# Designing a nanobody against a DUF1902 domain-containing protein

Target, a DUF1902 domain-containing protein: MKEWEVIFADQKGEPSALLLHAEHCPSEEDAARAIRSHLFPVMDELDLNDFQDRIISPTARWLKEHSGVTITSIHEVP

Starting nanobody: EVQLVESGGGLVQAGDSLRLSCTASGRTSSSNRMAWFRQAPGKEREFVSVIKRTGGRTDYADSVRGRFSISADSAKNTVYLQMNSLKPEDTAVYYCAVYEPQGQQTGPTTLYKLHWGQGTQVTVSS

Co-folded model of the target and the binder:
């Protein structure tokens, strides 16, 4: 397992980091789902229907549109 | 309160070396994880290097790996960035960051608030 760091701005625009462990670099959507779980822990997971299946990173888009949370970068920490 | 003071920036020529320092005080002076980021004009702030003071583990962005070295002096609550073989593309404002753990430390992920210093300008002329 490798350690990955996701840099993002939270809902107040403040710089934040999320550290997670995965064998491969997490996608933007993987990072967005983890951020959502921390910032909005009682929220149900987004319903991914056929129309939304065409949207790359629907959770990341939702975070930006509803809360202003924006992922800045993802990098490996050995 | 959180206070970070960076120093050591300046104007140098390509191929030169510089050493940056960052001293943490206040609530973050005991933080285990500290990092350097940089921001060139018109670009997003990007990761440069990180150190975990416990255990001394380090990591570097690919663009600086082999040229930059991060270290810490835990007695002084200070982290250093040794920058060798500097290139014009290393020109940026360099920011020290400390990581403040956010409440919930259970589970497979860890959330931090990042605290930045004021930054120190590094300019590398060709």
């Amino acid at each position: 397992m490798k350690e990955w760091e996701v840099i993002f701005a939270d809902q107040k625009g403040e710089p934040s980091a999320l550290l997670l462990h995965a064998e491969h670099c997490p996608s933007e959507e993987d990072a967005a789902r983890a951020i959502r779980s921390h910032l909005f822990p009682v929220m149900d997971e987004l319903d991914l229907n056929d129309f939304q299946d065409r949207i790359i990173s629907p959770t990341a888009r939702w975070l930006k549109e509803h809360s202003g949370v924006t992922i800045t970068s993802i990098h490996e920490v050995p | 309160e959180v206070q970070l003071v960076e120093s050591g920036g300046g104007l140098v020529q390509a191929g030169d070396s510089l050493r940056l320092s960052c001293t943490a005080s206040g609530r973050t002076s005991s933080s285990n994880r500290m990092a350097w980021f940089r921001q060139a004009p018109g670009k997003e702030r990007e990761f440069v290097s990180v150190i975990k003071r416990t255990g001394g583990r380090t990591d570097y962005a690919d663009s600086v790996r082999g040229r930059f070295s991060i270290s810490a002096d835990s007695a002084k609550n200070t982290v250093y960035l040794q920058m060798n073989s500097l290139k014009p593309e290393d020109t940026a404002v360099y920011y020290c960051a400390v990581y403040e753990p956010q409440g919930q430390q259970t589970g497979p992920t860890t959330l931090y608030k990042l605290h930045w210093g004021q930054g120190t300008q590094v300019t590398v002329s060709s």

The site ran along the target's strand from Glu14 to His21, taking in nearby strand residues, the helix around His38 and the tail ending at Pro78. The nanobody's CDR3 paired with that strand, while its CDR2 met the tail. Numbering is sequential along each chain rather than by an antibody scheme.

Nobody measured binding here; every structure and outcome came from a predictive model. Each candidate was built on the best design so far, the incumbent, and compared with it. All substitutions were in the binder.

## CDR3 along the target's strand

Candidate 1 changed aspartate 59 to isoleucine, threonine 109 to serine and leucine 114 to threonine, and was expected to bind far less tightly than the incumbent. No reliable complex emerged. Asp59 had touched target Val77 and Pro78, Thr109 had hydrogen-bonded to target His38, and Leu114 had covered target Ile7 and Pro15 through Ala17. A short, polar threonine might cover that patch poorly, but the three effects could not be separated.

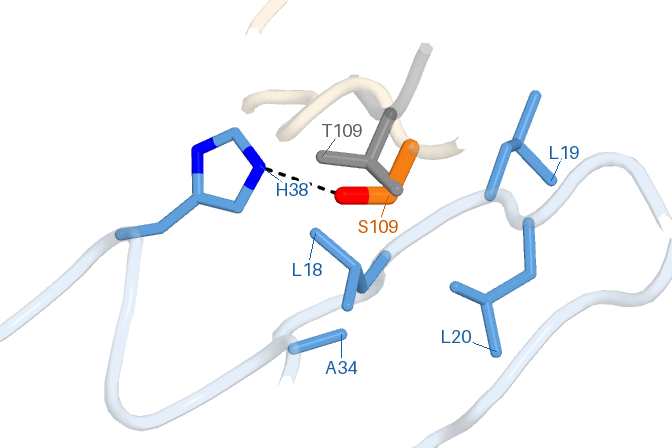
Threonine 109 to serine near target Leu18, Leu20 and His38, with the old side chain gray, the new one orange and target residues blue. Dashes in these pictures mark polar contacts in a single prediction; a bond that most other predictions lack is treated as absent in the text.

Candidate 2, tyrosine 112 to isoleucine with leucine 114 to serine, likely made a much looser binder, according to the prediction. The model could not place it with confidence. Both original residues had made backbone hydrogen bonds, Tyr112 with target Ala17 and Leu114 with target Pro15. The replacements could still form such bonds, so the trouble may have been the loss of side-chain surface around them.

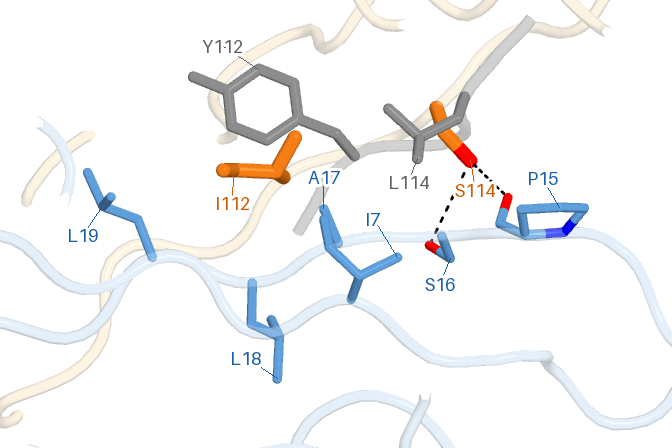
Tyrosine 112 to isoleucine and leucine 114 to serine, beside target Ile7 and Pro15 through Leu19.

In candidate 3, changing tyrosine 112 to glycine and leucine 114 to threonine hurt predicted binding badly. Again the binding mode was uncertain. Glycine removed the ring that had rested on target Leu19, and its flexibility tends to make strand pairing more costly.

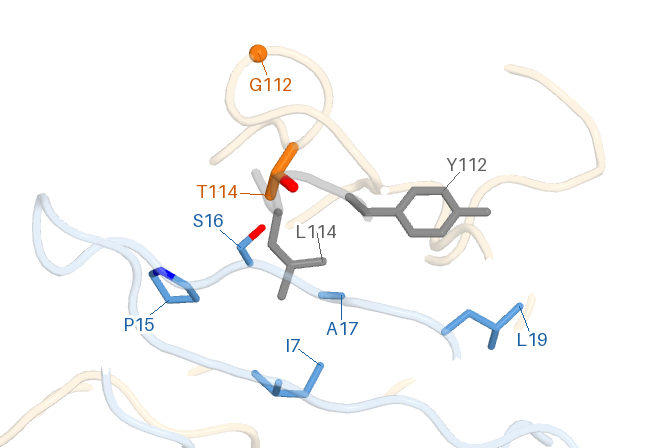
Tyrosine 112 to glycine and leucine 114 to threonine, with target Ile7, Pro15, Ala17 and Leu19.

Candidate 4 took proline 108 to glycine and leucine 111 to arginine, which strongly disfavored modelled binding. No dependable structure resulted. Pro108 had only grazed the target, whereas Leu111 had nestled among target Phe8, Leu18 and His38. A charge in that largely hydrophobic pocket was the more obvious suspect, though a floppier loop could have contributed.

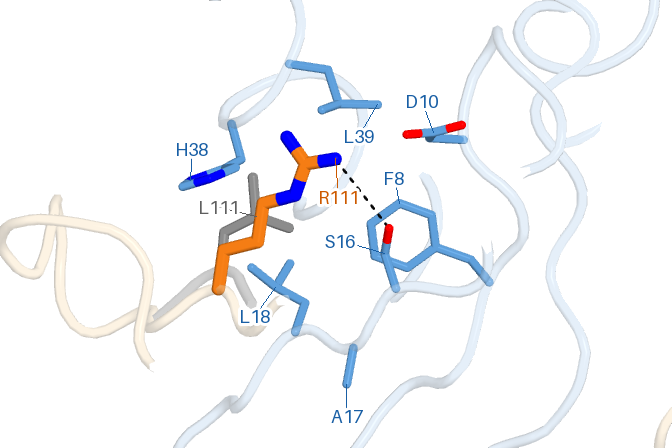
Leucine 111 to arginine among target Phe8, Leu18, His38 and Leu39.

## The acidic residues and the hydrophobic patches

After arginine 33 to tyrosine and tyrosine 112 to glutamate, the computed interface of candidate 5 was plausibly far less stable, with no convincing arrangement of the chains. Arg33 had formed a salt bridge with target Glu3, which tyrosine could not reproduce. Glutamate also put an acid where an aromatic ring had met target Leu19.

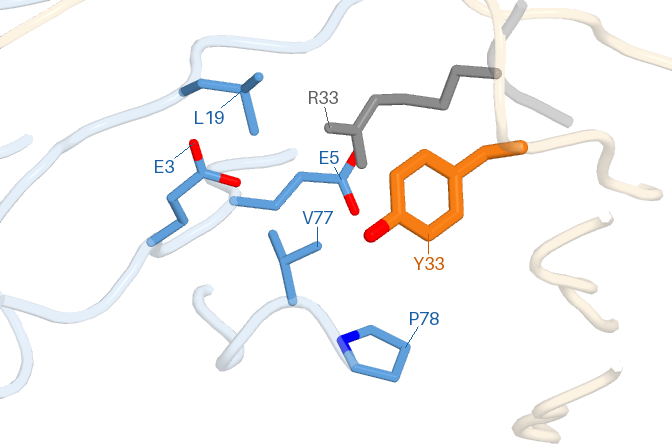
Arginine 33 to tyrosine near target Glu3, Glu5 and Leu19.

Candidate 6 combined arginine 33 to phenylalanine, leucine 111 to phenylalanine and leucine 114 to isoleucine, and per the model probably lowered affinity sharply. It never settled on the target. All three replacements were hydrophobic, but they removed the charge facing target Glu3 and reshaped two close-fitting side chains. The ring at 111 may have been too bulky for the pocket beside target Phe8.

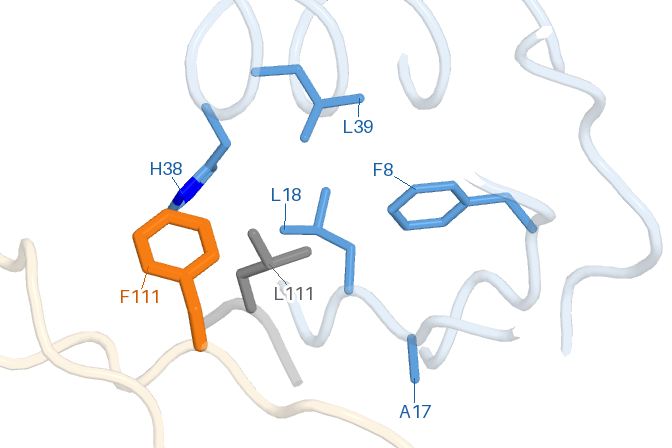
Leucine 111 to phenylalanine, overlaid on the earlier design's pose, with target Phe8, Leu18 and His38.

Candidate 7, with tyrosine 99 to asparagine and glutamine 104 to tyrosine, was predicted to bind much less tightly. Its position on the target was unresolved. Tyr99 had hydrogen-bonded to target Glu5 and lain against both that residue and Ala17, while Gln104 had no consistent contact. Asparagine can donate a hydrogen bond, but may have lacked the necessary reach and surface.

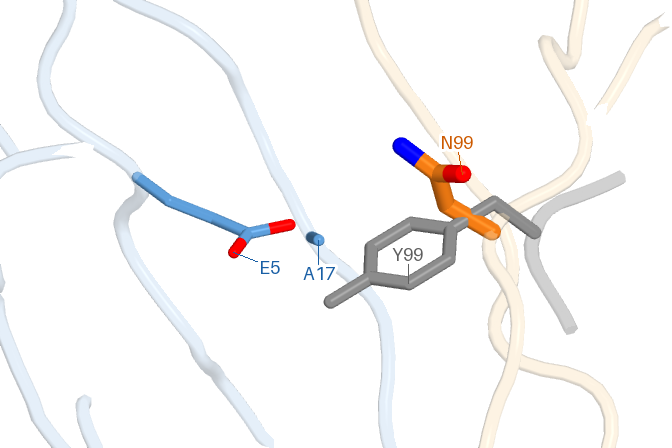
Tyrosine 99 to asparagine beside target Glu5 and Ala17.

In candidate 8, leucine 111 to isoleucine and leucine 114 to phenylalanine likely gave a looser binder in the model. This time the complex held together. Ile111 kept the contacts with target Phe8, Leu18 and His38, but Phe114 lost target Ile7 and the backbone bond to Pro15. Binder Asp59 also left target Pro78. New contacts, including a salt bridge from binder Lys113 to target Asp10, apparently did not compensate.

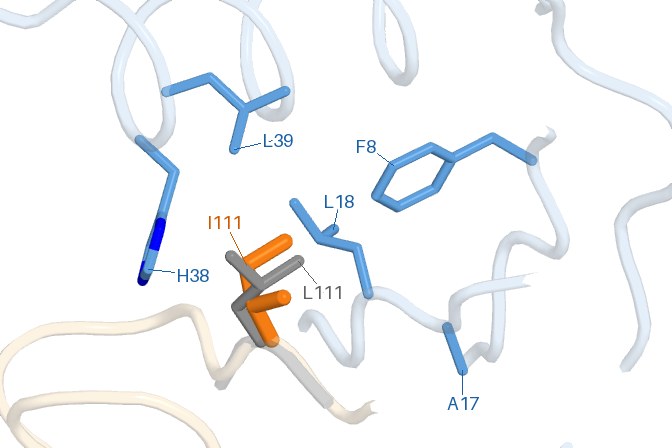
Leucine 111 to isoleucine among target Phe8, Leu18 and His38.

## The target's tail and helix

Candidate 9 changed aspartate 59 to alanine and threonine 109 to serine, which helped predicted binding and made it the incumbent. Ala59 touched only target Val77, and Ser109 retained the contacts with target Leu18, Leu20 and His38. Binder Pro108 gained a backbone hydrogen bond with target His21, while Leu114 lost its bond with target Pro15. Removing an acid beside the nonpolar tail may have helped. Serine 109, shared with candidate 1, was evidently not ruinous in itself.

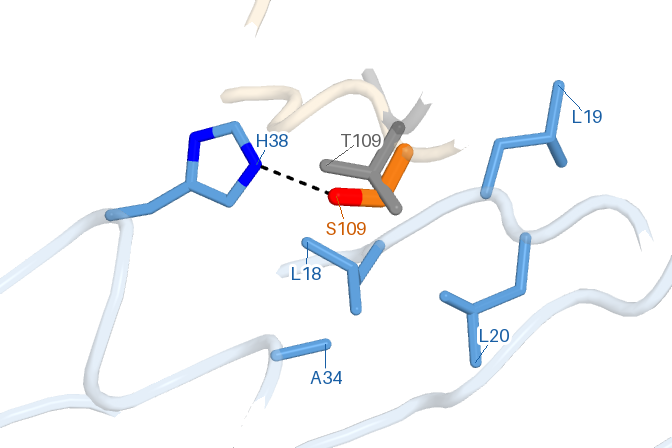
Threonine 109 to serine beside target Leu18, Leu20 and His38.

Candidate 10 added threonine 58 to serine and threonine 106 to tyrosine, favoring modelled binding, and both were carried forward in the new incumbent. Position 58 only brushed target Pro78, before and after. Position 106 traded a hydrogen bond with target His38 for packing against Ser37. The broad ring may have covered the helix better, although it was not tested alone.

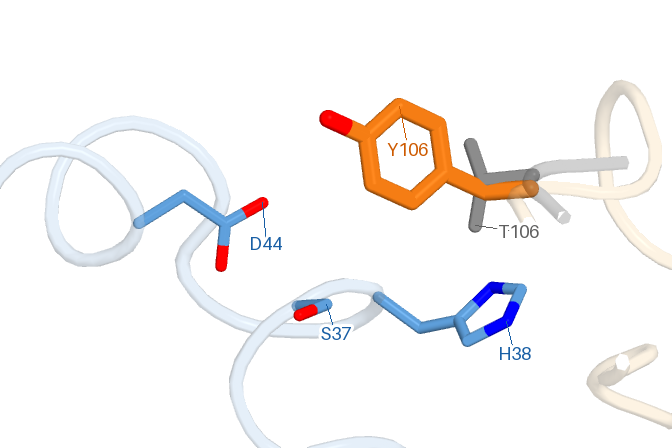
Threonine 106 to tyrosine near target Ser37 and His38.

With alanine 59 to serine and proline 108 to aspartate, candidate 11 had a plausibly less stable predicted interface. Ser59 exchanged packing on target Val77 for a hydrogen bond to the Glu76 backbone, and Asp108 kept the bond with target His21. Binder Tyr106 gained contact with target His38, but Arg57 lost its hydrogen bond to the target's Pro78 backbone. A poorer grip on the tail could explain the decline.

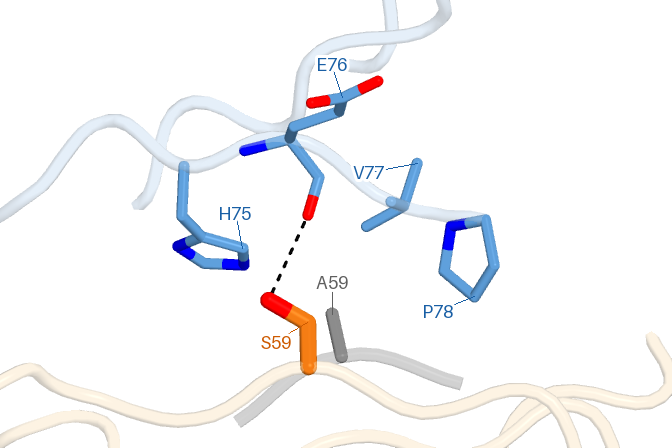
Alanine 59 to serine beside target His75 through Pro78.

Candidate 12 carried arginine 57 to glycine, alanine 59 to serine and proline 108 to aspartate, and per the model probably left affinity about unchanged, so the incumbent stayed. Gly57 bonded to target Pro78 through its own backbone, and binder Val50 reached target Val77. Glycine was the only difference from candidate 11, so it accounted for the recovery, perhaps by letting CDR2 approach the tail more closely.

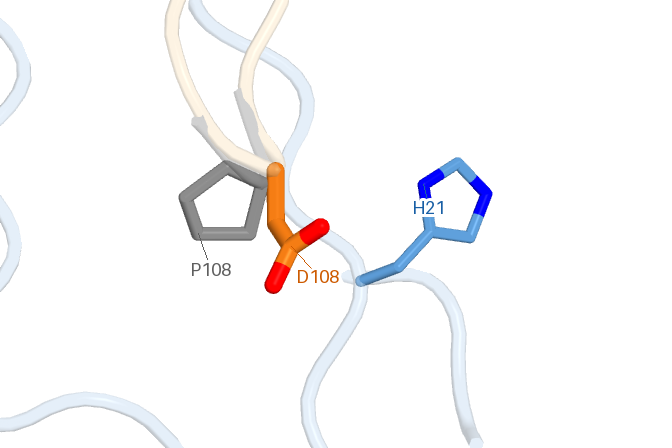
Proline 108 to aspartate next to target His21.

## The flanks of the paired strand and CDR2

Candidate 13, tyrosine 106 to lysine with leucine 114 to arginine, was expected to bind far less tightly than the incumbent. The model found no trustworthy placement. Tyr106 had rested on target Ser37, and Leu114 on target Pro15 and Ser16. Long, charged side chains may have suited these uncharged contacts poorly, even on an acidic target.

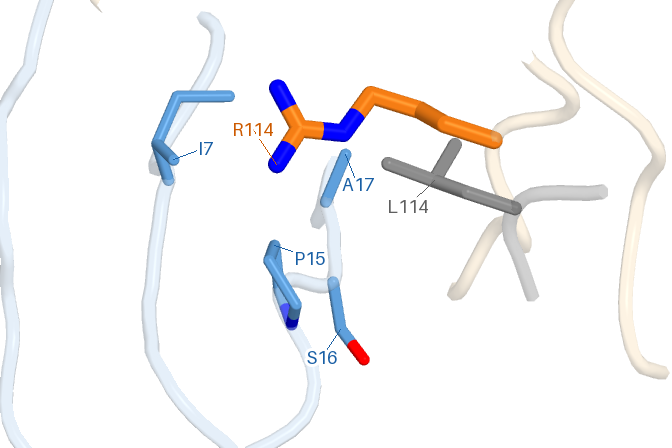
Leucine 114 to arginine near target Ile7, Pro15 and Ser16.

In candidate 14, arginine 57 to valine and serine 109 to isoleucine likely loosened predicted binding. Val57 still touched target Pro78, but without the hydrogen bond. Ile109 lost target Leu18, Leu20 and His38 and merely skimmed Leu19, suggesting that this spot needed a small hydroxyl-bearing residue. Binder Arg33 and Lys113 gained salt bridges to target Glu5 and Glu14, but framework contacts with target Ile7 and Pro15 were lost.

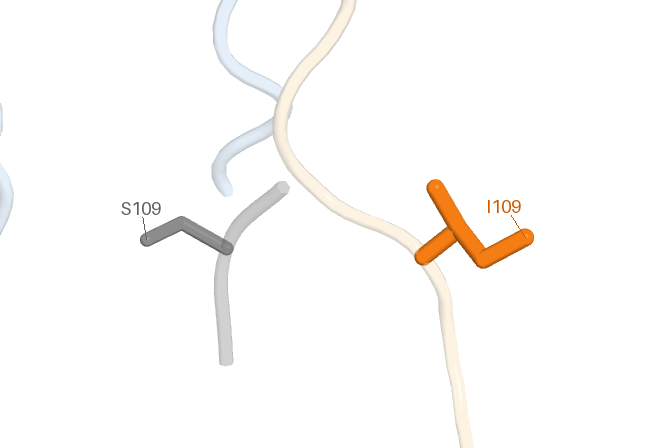
Serine 109 to isoleucine, with the old binder overlaid on the new pose and no target residue near enough to draw.

Candidate 15 changed arginine 57 to glycine, glycine 107 to proline and proline 108 to aspartate, which helped computed binding and produced a new incumbent. Gly57 and Asp108 made backbone bonds with target Pro78 and His21, respectively. Binder Lys52 also bonded to target Pro78, Val50 met target Val77 and Tyr106 met target His38, though Ser109 left target Leu18. Pro107 had no lasting contact, but may have stiffened the loop. The edge over candidate 12 could have come from that proline, from keeping Ala59, or from both.

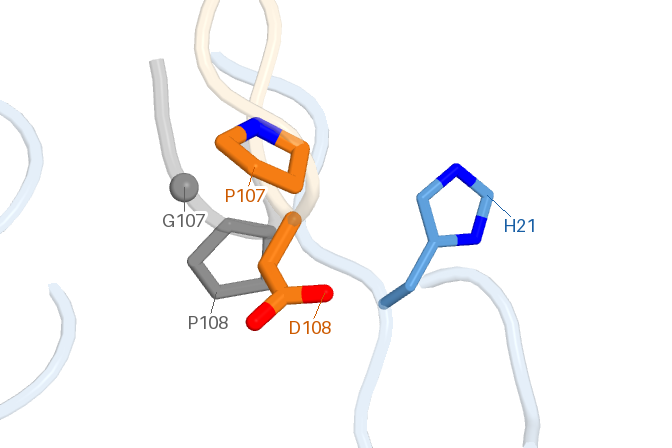
Glycine 107 to proline and proline 108 to aspartate near target His21.

Candidate 16 took tyrosine 112 to aspartate and leucine 114 to tryptophan, heavily disfavoring predicted binding. No credible complex formed. Tyr112 had covered target Ala17 and Leu19, a poor setting for a short acid, which is also a weak strand former. Tryptophan may have crowded target Pro15 and Ser16, where Leu114 had fitted.

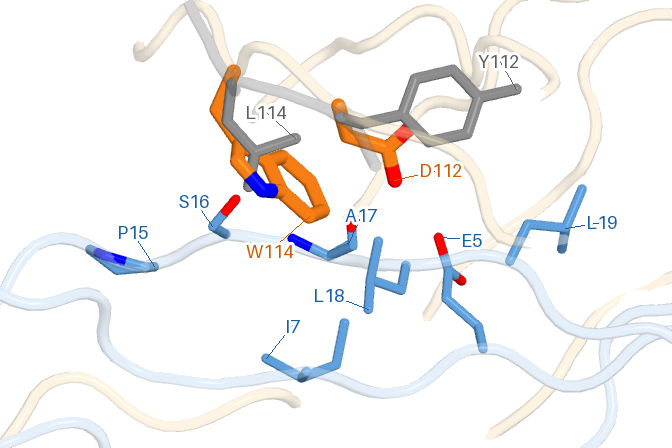
Tyrosine 112 to aspartate and leucine 114 to tryptophan along target Pro15 through Leu19.

After alanine 59 to histidine and tyrosine 106 to glutamine, the modelled interface of candidate 17 was plausibly less stable. His59 left target Val77 for His75, Glu76 and Pro78, bonding to the Glu76 backbone. Gln106 kept the tyrosine's contacts and added a hydrogen bond to target Ser37. These gains did not explain the result. As in candidate 14, binder Phe37, Arg45 and Phe47 lost contacts with target Pro15 and Ile7, which may have mattered more.

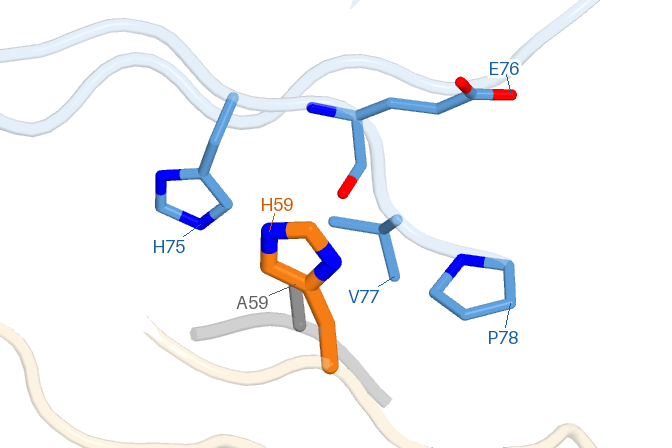
Alanine 59 to histidine beside target His75 through Pro78.

## The whole interface

The best design was candidate 15: EVQLVESGGGLVQAGDSLRLSCTASGRTSSSNRMAWFRQAPGKEREFVSVIKRTGGGSAYADSVRGRFSISADSAKNTVYLQMNSLKPEDTAVYYCAVYEPQGQQYPDSTLYKLHWGQGTQVTVSS

It carried Gly57, Ser58, Ala59, Tyr106, Pro107, Asp108 and Ser109. Its interface was confidently modelled, and it was predicted to bind far better than the starting nanobody.

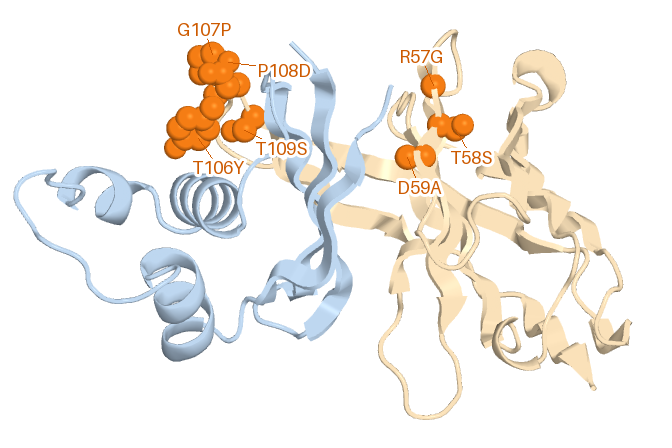
The final complex, with the target pale blue, the binder pale orange and side chains differing from the start as orange spheres.

The predictions favored a CDR3 paired with the target's strand, with binder positions 108, 110 and 112 bonded to the backbones of target His21, Leu19 and Ala17. They favored leucine at 111 for the target's Phe8 and Leu18 pocket, tyrosine at 112 over target Leu19, and leucine at 114 against target Pro15. Every candidate that altered those three binder residues fared worse, though none changed just one residue.

Around that core, the preferred binder had Arg33 and Lys52 facing target Glu3, Tyr99 reaching target Glu5, and Tyr106 and a small hydroxyl at 109 against the target's helix. Glycine at 57 and alanine at 59 suited the target's tail. The predictions argued against charges on the hydrophobic contacts, bulk at 109, and extra polar bonds gained at the expense of framework packing on target Ile7 and Pro15.